Redesigning a nanobody against an archaeal ArsR regulator

The target is an ArsR family transcriptional regulator from Archaea, possibly just one domain of it: MSGGEILSTLLASEVRGDLLILFHKNPGLIDTVDGIARRIGRTTITVISDLRELLQLGLLKQKRIGASEVVFLDRARDREILESVANHLKTVQIGVAK

The starting nanobody, numbered sequentially along its chain, is: QVQLQESGGGLVQAGSSLRLACAATGSIFIILSMGWYRQAPGKQRGMVAIIRLDGSTDYADSVKGRFTISRDNAKNTVYLQMNSLKPEDTATYYCHAVSSSGSYIPGRQKDYWGQGTQVTVSS

Predicted starting complex, target first:
């Protein structure tokens, strides 16, 4: 998947943007899907499709802590994704350089 | 509320294969993980395999390499392919799901269990 395709995926919805902001401001955040929805002021049903997309992209991961399923940022994958997007944006910014 | 229906159990010879299926039905619930637990008479119920929303899986050490869990996302159905079955695999197999309520009120994750399907492996 190219940096441009990744960027389009990340910007596909306002909810997805809110999730990205939440996890990048709080890179150590570990919470349930319900907790994540609450933190961005939304219901679980309104965020689940965007969470699923970020899980499929690998930016977010799921694990069990005690009796709960939680979601967290994969920091290695996040760096990889950010680098791909940054490289894409560099080509867009300089536009005419080849 | 989530309802879980298992199928695919039965009596087979050692070394045989079976495929279990579990279909989850219900409105307004979000399935966060599904999987299989098993219980032999006089034993505690133990985890066999789990598949999560992100596609990650966990297996009990005793079944690694022989059992494979998979999911049909469109149908909220999970499958357990059980190869190279041993008499030690004889148990009641229970489907298990963790779901969120999905309501606007902060929900709690809930565990749901199927009624179980018997797997019996004879020598």
């Amino acid at each position: 998947m190219s940096g441009g395709e990744i960027l389009s995926t990340l910007l596909a919805s306002e909810v997805r943007g809110d999730l990205l902001i939440l996890f990048h401001k709080n890179p150590g955040l570990i919470d349930t899907v319900d907790g994540i929805a609450r933190r961005i002021g939304r219901t679980t049903i309104t965020v689940i499709s965007d969470l699923r997309e970020l899980l499929q992209l690998g930016l977010l991961k799921q694990k069990r802590i005690g009796a709960s399923e939680v979601v967290f940022l994969d920091r290695a994958r996040d760096r990889e994704i950010l680098e791909s997007v940054a490289n894409h944006l560099k080509t867009v910014q300089i536009g005419v350089a080849k | 509320q989530v309802q879980l229906q298992e199928s695919g159990g039965g009596l087979v010879q050692a070394g045989s294969s079976l495929r279990l299926a579990c279909a989850a039905t219900g409105s307004i619930f979000i399935i966060l993980s599904m999987g299989w637990y098993r219980q032999a008479p006089g034993k505690q119920r133990g985890m066999v395999a789990i598949i999560r929303l992100d596609g990650s899986t966990d297996y009990a050490d005793s079944v690694k390499g022989r059992f494979t869990i998979s999911r049909d996302n469109a149908k909220n159905t999970v499958y357990l392919q059980m190869n190279s079955l041993k008499p030690e695999d004889t148990a009641t197999y229970y489907c298990h799901a963790v779901s969120s309520s999905g309501s606007y009120i902060p929900g709690r994750q809930k565990d749901y269990w199927g009624q179980g399907t018997q797997v019996t492996v004879s020598s």

Every structure and change in binding described here is computed, not measured in the lab.

The first variant changes binder Leu32 to Lys, Arg52 to Tyr and Gly107 to Leu. Leu32, in CDR1, rests against the target's Val33 and Glu69 and makes a backbone hydrogen bond to its Gln62. Arg52, in CDR2, lies against that glutamine and forms a salt bridge with Glu69, while Gly107, in CDR3, has no lasting contact. Predicted affinity falls, and the variant cannot be placed reliably on the target. Putting a charge beside a valine or giving up the salt bridge could each be costly, but their effects cannot be separated. The starting sequence remains the working design.

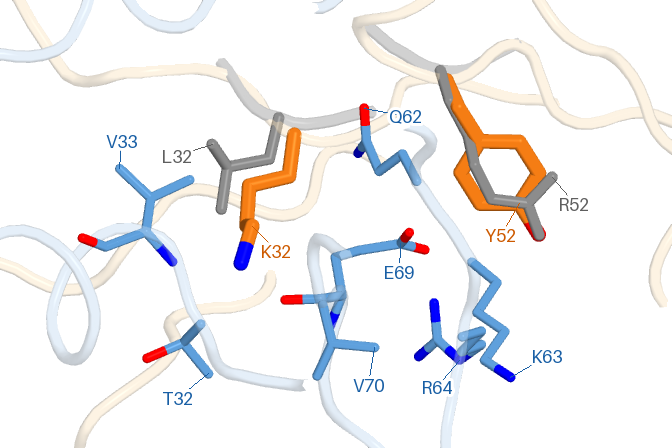
Leu32 to Lys and Arg52 to Tyr, overlaid on the earlier pose near target Val33, Gln62 and Glu69, with old side chains gray, new ones orange and target residues blue. Dashes in these pictures mark polar contacts in a single prediction; some don't hold up in repeat predictions, and the text doesn't count them.

Next, binder Gly102 goes to Ile. This CDR3 glycine only grazes the target's helical Thr44 and Ile45. With the substitution, the binder is expected to grip more loosely than the working design, so it is dropped. No dependable pose emerges. The loop may need glycine's flexibility, or may lack room for a side chain.

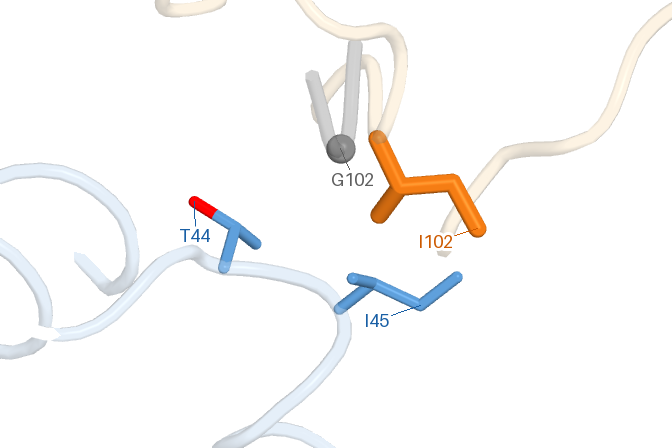
Gly102 to Ile, with target Thr44 and Ile45.

Another variant combines binder Ile30 to Ala, Asp54 to Thr and Gly102 to Ser. Ile30, in CDR1, sits on the target's Thr44, Ile45 and Ile48, close to where Gly102 brushes past. Asp54, in CDR2, contacts target Leu55 and Gln62, with hydrogen bonds involving both its own backbone and the glutamine's. The variant is predicted to bind less strongly and is set aside. Its position on the target is uncertain. Alanine may be too small to cover the isoleucines, though losing the glycine could also matter.

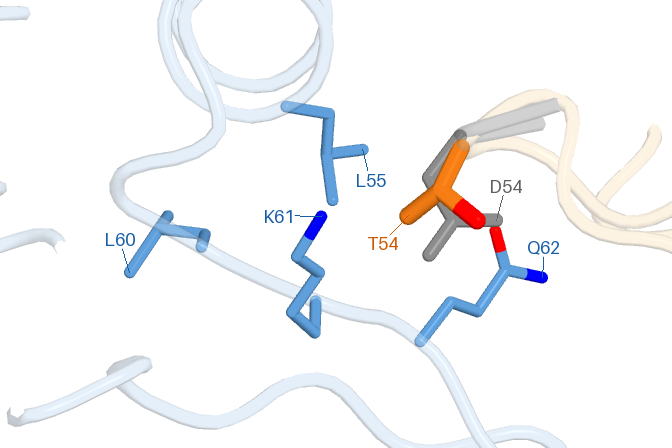
Asp54 to Thr, overlaid on the earlier pose beside target Leu55 and Gln62.

Now binder Leu53 becomes Phe and Gln109 becomes Arg. Leu53, in CDR2, touches target Leu55 and hydrogen-bonds through its backbone to Gln62. Gln109, in CDR3, lies along the target's Ser68 and Glu69 and bonds to the glutamate's backbone. The pair makes modelled binding worse and is not kept. There is no trustworthy pose to inspect, but either larger side chain might disturb a close fit.

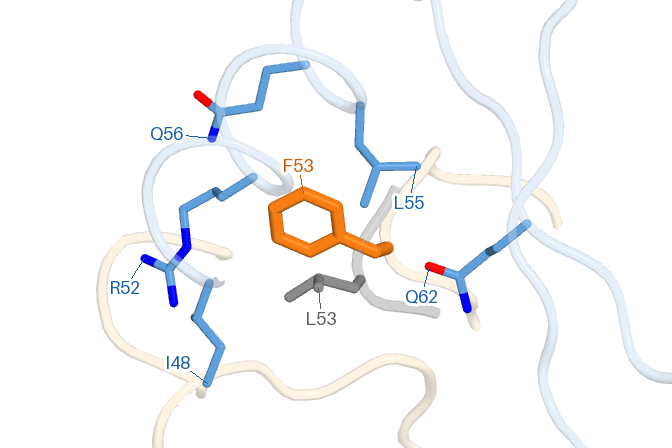
Leu53 to Phe, among target Ile48, Arg52, Leu55, Gln56 and Gln62.

The next substitutions are binder Asp54 to Ile, Gly102 to Tyr and Ser103 to Tyr. Asp54 sits against target Leu55 and Gln62, while the two CDR3 residues skim the surface around target Thr44. Computed binding goes down, so the working design stands. The variant finds no convincing placement, perhaps because adjacent tyrosines are too bulky for this stretch of loop.

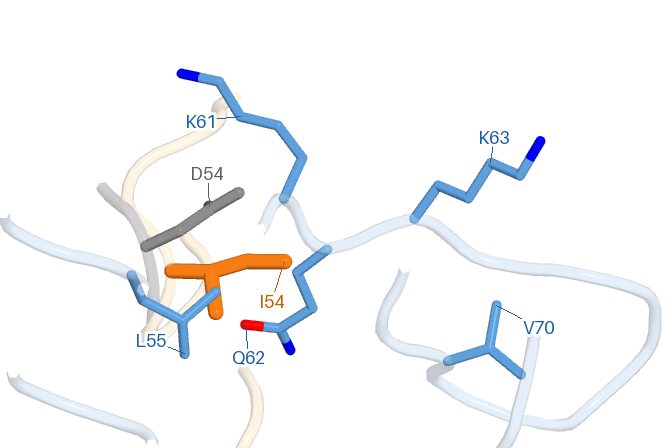
Asp54 to Ile, overlaid on the earlier pose near target Leu55, Lys61 and Gln62.

Then come binder Leu32 to Arg, Asp54 to Ala and Arg108 to Lys. Leu32 covers target Val33 and Glu69, Asp54 bonds to target Gln62, and Arg108, in CDR3, just reaches target Asp34. Predicted affinity drops, and the variant is discarded. Again the pose is unresolved. Both variants with a positive charge at binder position 32 have lost ground, which suggests a hydrophobic preference there, although neither tests it alone.

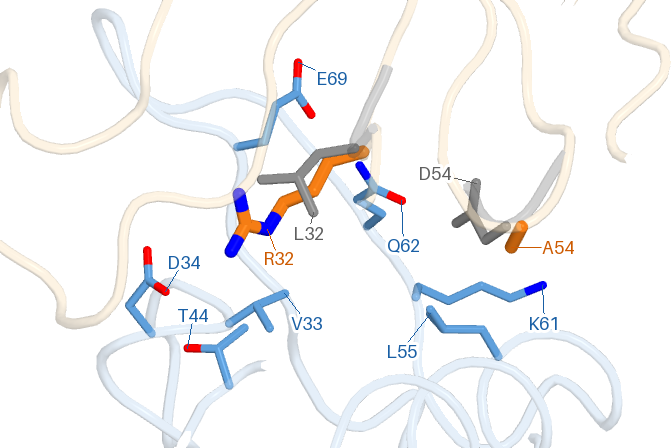
Asp54 to Ala and Leu32 to Arg, overlaid on the earlier pose with target Val33, Leu55, Gln62 and Glu69.

Binder Ser103 to Met is tried by itself. The serine has only a glancing contact with target Thr44. The modelled grip loosens, and serine stays. No reliable complex results, and so faint an original contact does not explain the loss.

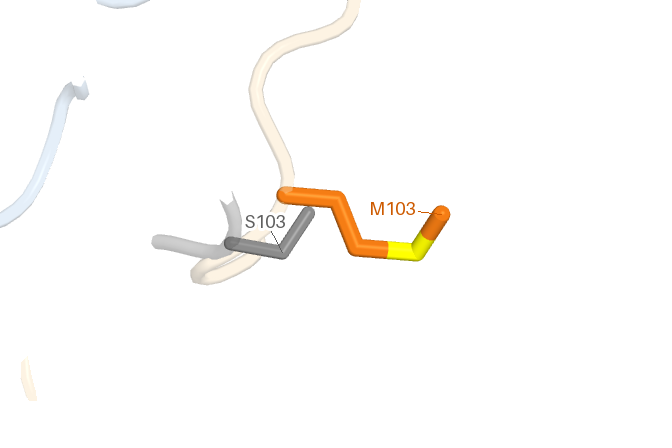
Ser103 to Met, with no target residue near enough to draw.

Another single substitution takes binder Ile30 to Met, at the spot facing target Thr44, Ile45 and Ile48. This variant is predicted to bind more strongly and becomes the working design. Methionine contacts Thr44 but gives up the isoleucines, while over in CDR3 the backbone of binder Gly102 gains a hydrogen bond to target Asp34. A flexible side chain without isoleucine's branch next to the backbone may let the loops settle more comfortably.

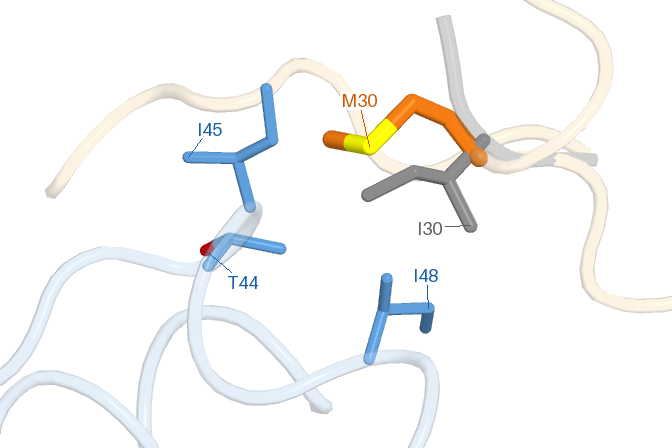
Ile30 to Met, with target Thr44, Ile45 and Ile48.

On that background, binder Ser33 goes to Thr and Asp54 to Ala. Ser33, in CDR1, now hardly reaches target Glu69, and Asp54 still touches target Leu55 and bonds to Gln62. Together they make modelled binding far better, and both join Met30 in the working design. Thr33 hydrogen-bonds to the target's Gln62 and Glu69, and Ala54 nestles against its Leu55 and Gln56. Binder Arg52 loses its salt bridge to Glu69, so that pairing appears dispensable. Threonine's methyl may hold its hydroxyl in position, and alanine removes a charge from beside a leucine. The credit cannot be divided, and Ala54 has already appeared in a losing combination.

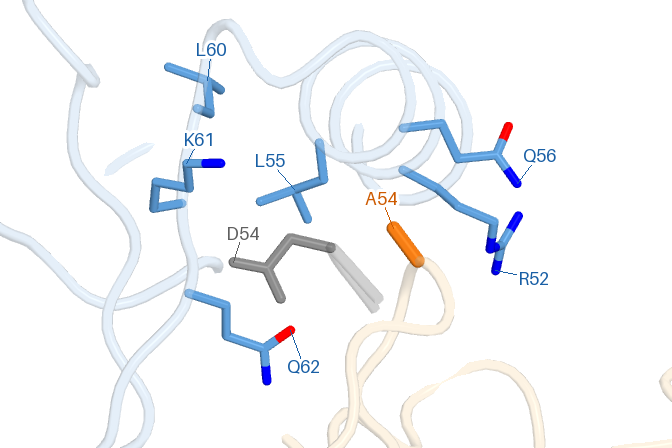
Asp54 to Ala, with target Leu55, Gln56 and Gln62.

Binder Ser103, which now lightly touches target Asp34, is changed to Gln. Computed binding stays about level, and the serine is retained. Glutamine makes the same faint contact, so its extra reach seems to offer nothing.

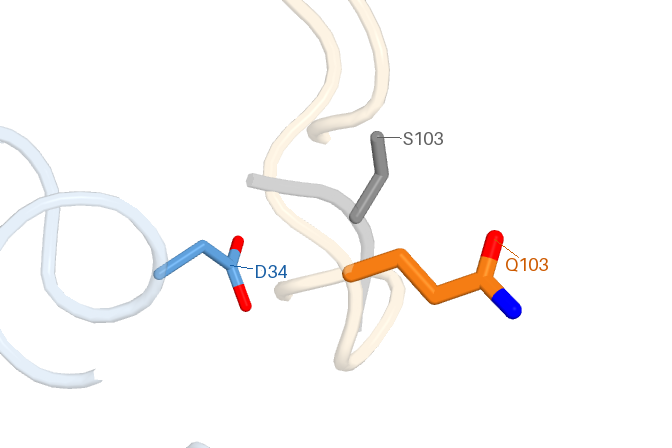
Ser103 to Gln, near target Asp34.

Next is binder Leu53 to Tyr. In the working design this leucine fits against the target's helical Ile48, Arg52 and Leu55, with its backbone bonded to Gln62. Predicted affinity falls sharply, so Leu53 stays. The variant has no credible pose. Together with the earlier phenylalanine variant, this suggests that the site takes an aliphatic side chain more readily than a large, rigid ring.

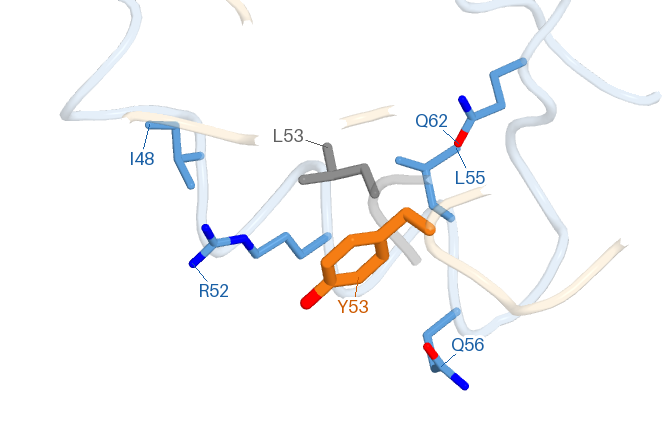
Leu53 to Tyr, among target Ile48, Arg52, Leu55 and Gln62.

A CDR3 variant changes binder Tyr104 to Phe, Gln109 to Ser and Asp111 to Gln. Tyr104 leans on target Asp34 and Arg38, Gln109 on target Ser68 and Glu69, and Asp111 forms a salt bridge with target Arg64. The binder is expected to grip much more loosely, and the variant is dropped. Phe104 has no consistent contact, Ser109 only skims the target's Ala67 through Glu69, and Gln111 replaces the salt bridge with a neutral hydrogen bond. Binder Ser101 gains hydrogen bonds to target Asp34, but these apparently cannot offset a loop loosened in several places.

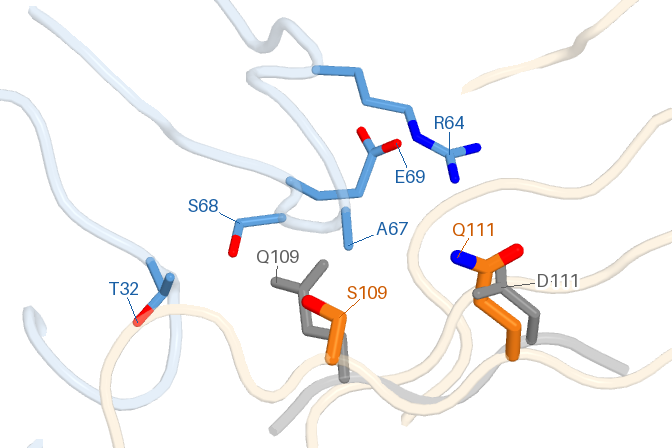
Gln109 to Ser and Asp111 to Gln, with target Arg64, Ala67, Ser68 and Glu69.

Now binder Met30 goes to Leu, and Ser99 and Arg108 both go to Gly. Met30 lies on target Thr44 and Ile45, while neither CDR3 residue holds a regular contact. The variant is predicted to bind more strongly, and all three substitutions enter the working design. Leu30 reaches target Ile48 and its neighbor Phe29 settles on target Thr44, although binder Leu53 leaves target Leu55. The hydrophobic CDR1 pair may share the helical surface better this way. The glycines stay clear of the target but could help by relaxing the loop.

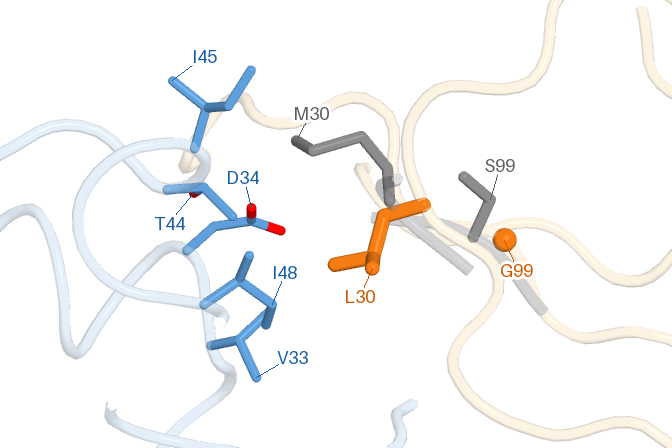
Met30 to Leu and Ser99 to Gly, with target Asp34, Thr44, Ile45 and Ile48.

The following variant returns binder Leu30 to Ile and changes Ser100 to Gly. Leu30 touches target Ile48, and Ser100, in CDR3, hydrogen-bonds to target Asp34. Modelled binding gets worse, so neither is kept. Ile30 spreads over Thr44, Ile45 and Ile48 again, and binder Leu53 regains target Leu55. However, binder Phe29 loses target Thr44 and Ile45, binder Leu32 loses target Val33, and Gly100 has no hydroxyl for Asp34. Isoleucine may gain its contacts at its neighbors' expense, though the missing hydrogen bond could equally explain the result.

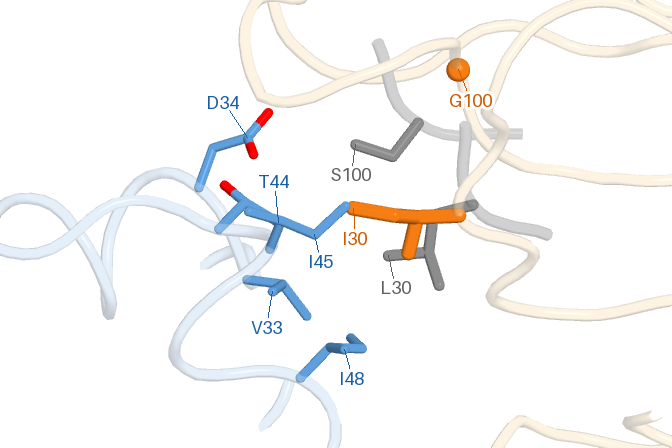
Leu30 to Ile and Ser100 to Gly, with target Val33, Asp34, Thr44, Ile45 and Ile48.

Binder Leu30 to Trp is then paired with Arg52 to Leu. The old residues rest on target Ile48 and Gln62, respectively. Computed binding goes down steeply, and the working design is unchanged. Trp30 spans the target's Asp34, Thr44 and Ile48, Leu52 still touches its Gln62, and binder Leu53 recovers target Leu55. But binder Phe29 comes off Thr44, Leu32 loses its backbone bond to Gln62, and Ser100 loses its bond to Asp34. The large ring plausibly pries the loops away, though removing the arginine may contribute.

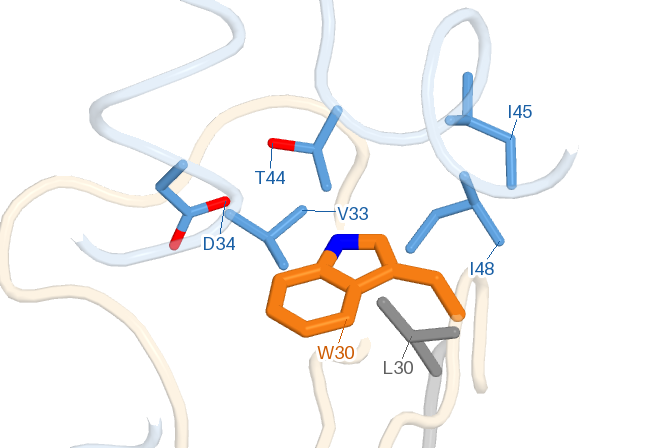
Leu30 to Trp, with target Asp34, Thr44 and Ile48.

Another variant takes binder Thr33 to Gln, Val98 to Asp and Tyr104 to Leu. Thr33 bonds to target Gln62 and Glu69, Val98 in CDR3 presses on that glutamate, and Tyr104 covers target Asp34, Gly35 and Arg38. Predicted affinity is much lower, and the variant is rejected. With no well-defined pose the cause is open, but aspartate beside Glu69 would be expected to repel it, and the other substitutions alter established contacts.

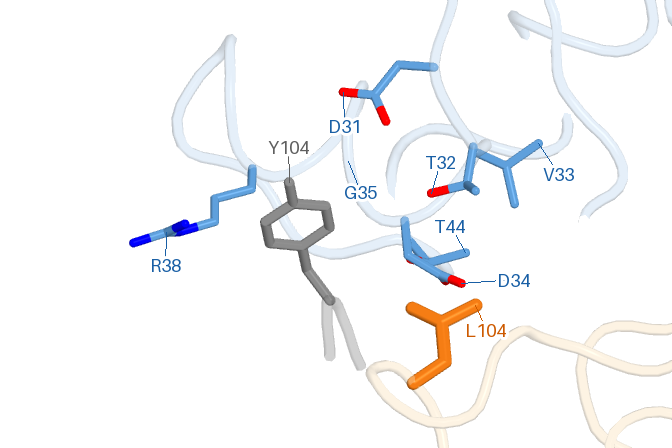
Tyr104 to Leu, overlaid on the earlier pose near target Asp34, Gly35 and Arg38.

Binder Thr33 to Val and Tyr104 to Phe each remove a hydroxyl while largely preserving shape. The threonine bonds to target Gln62 and Glu69, and the tyrosine lies over target Asp34, Gly35 and Arg38. The modelled grip becomes far looser, so both originals stay. Val33 touches Glu69 without the hydrogen bonds, while Phe104 keeps Asp34 and Arg38 but loses Gly35. At least one hydroxyl seems important on this polar surface, with the threonine's lost bonds the more visible explanation.

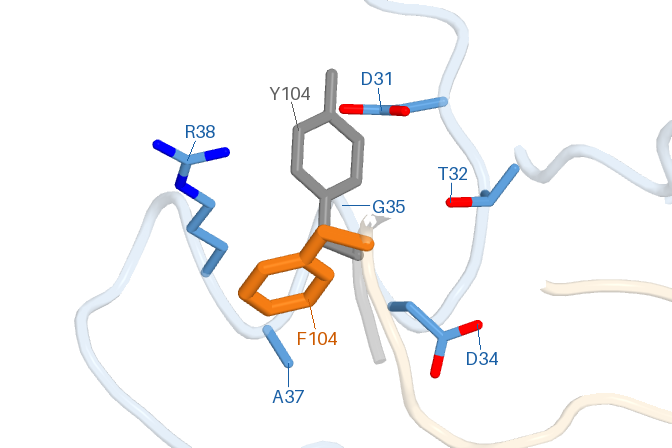
Tyr104 to Phe, with target Asp34, Gly35 and Arg38.

Binder Arg52, which rests on target Gln62, is changed to His alone. The variant is predicted to bind far less strongly and is not adopted. It cannot be positioned with any certainty. Even without its salt bridge, arginine may supply useful reach or a positive charge near target Glu69, though its modest contact does not fully explain so large a loss.

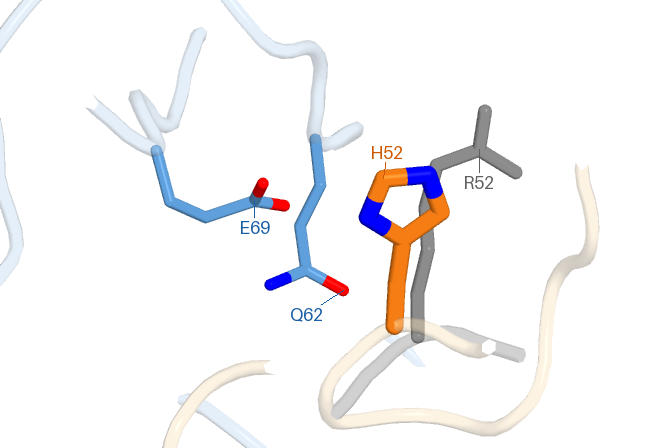
Arg52 to His, with target Gln62 and Glu69.

The best design overall carries Leu30, Thr33, Ala54, Gly99 and Gly108. It has a confidently modelled interface and is predicted to bind far better than the start: QVQLQESGGGLVQAGSSLRLACAATGSIFLILTMGWYRQAPGKQRGMVAIIRLAGSTDYADSVKGRFTISRDNAKNTVYLQMNSLKPEDTATYYCHAVGSSGSYIPGGQKDYWGQGTQVTVSS

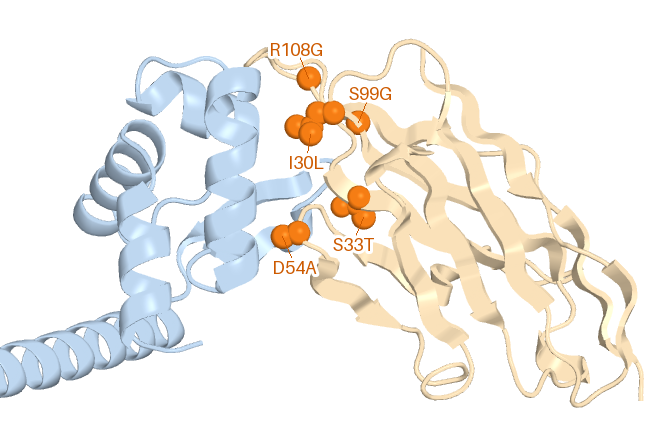
The final complex, with the target pale blue, the binder pale orange and side chains that differ from the start as orange spheres.

On the target's helical Thr44, Ile45 and Ile48, the predictions favor hydrophobic cover from binder Phe29, Leu30 and Leu53. Position 30 fares best with leucine or methionine, and position 53 with leucine rather than a ring. A small, uncharged Ala54 suits target Leu55 and Gln56. Around target Gln62 and Glu69, they favor the hydroxyl of binder Thr33, backbone bonds from Leu32 and Leu53, a retained Arg52, hydrophobic Leu32 and Val98, and the long polar side chain of Gln109. Elsewhere in CDR3, they favor Ser100 bonding to target Asp34, Tyr104 lying across target Asp34 to Arg38, and an acidic Asp111 opposite target Arg64.

The predictions argue against charges at binder positions 32 and 98, alanine or tryptophan at 30, replacing Gly102, large hydrophobic residues at 103, and stripping the interface of its hydroxyls. Many of these preferences come from combined substitutions, so they are firmest where a single change was tried: Met over Ile at 30, Arg over His at 52, Leu over Tyr at 53, Gly over Ile at 102 and Ser over Met at 103.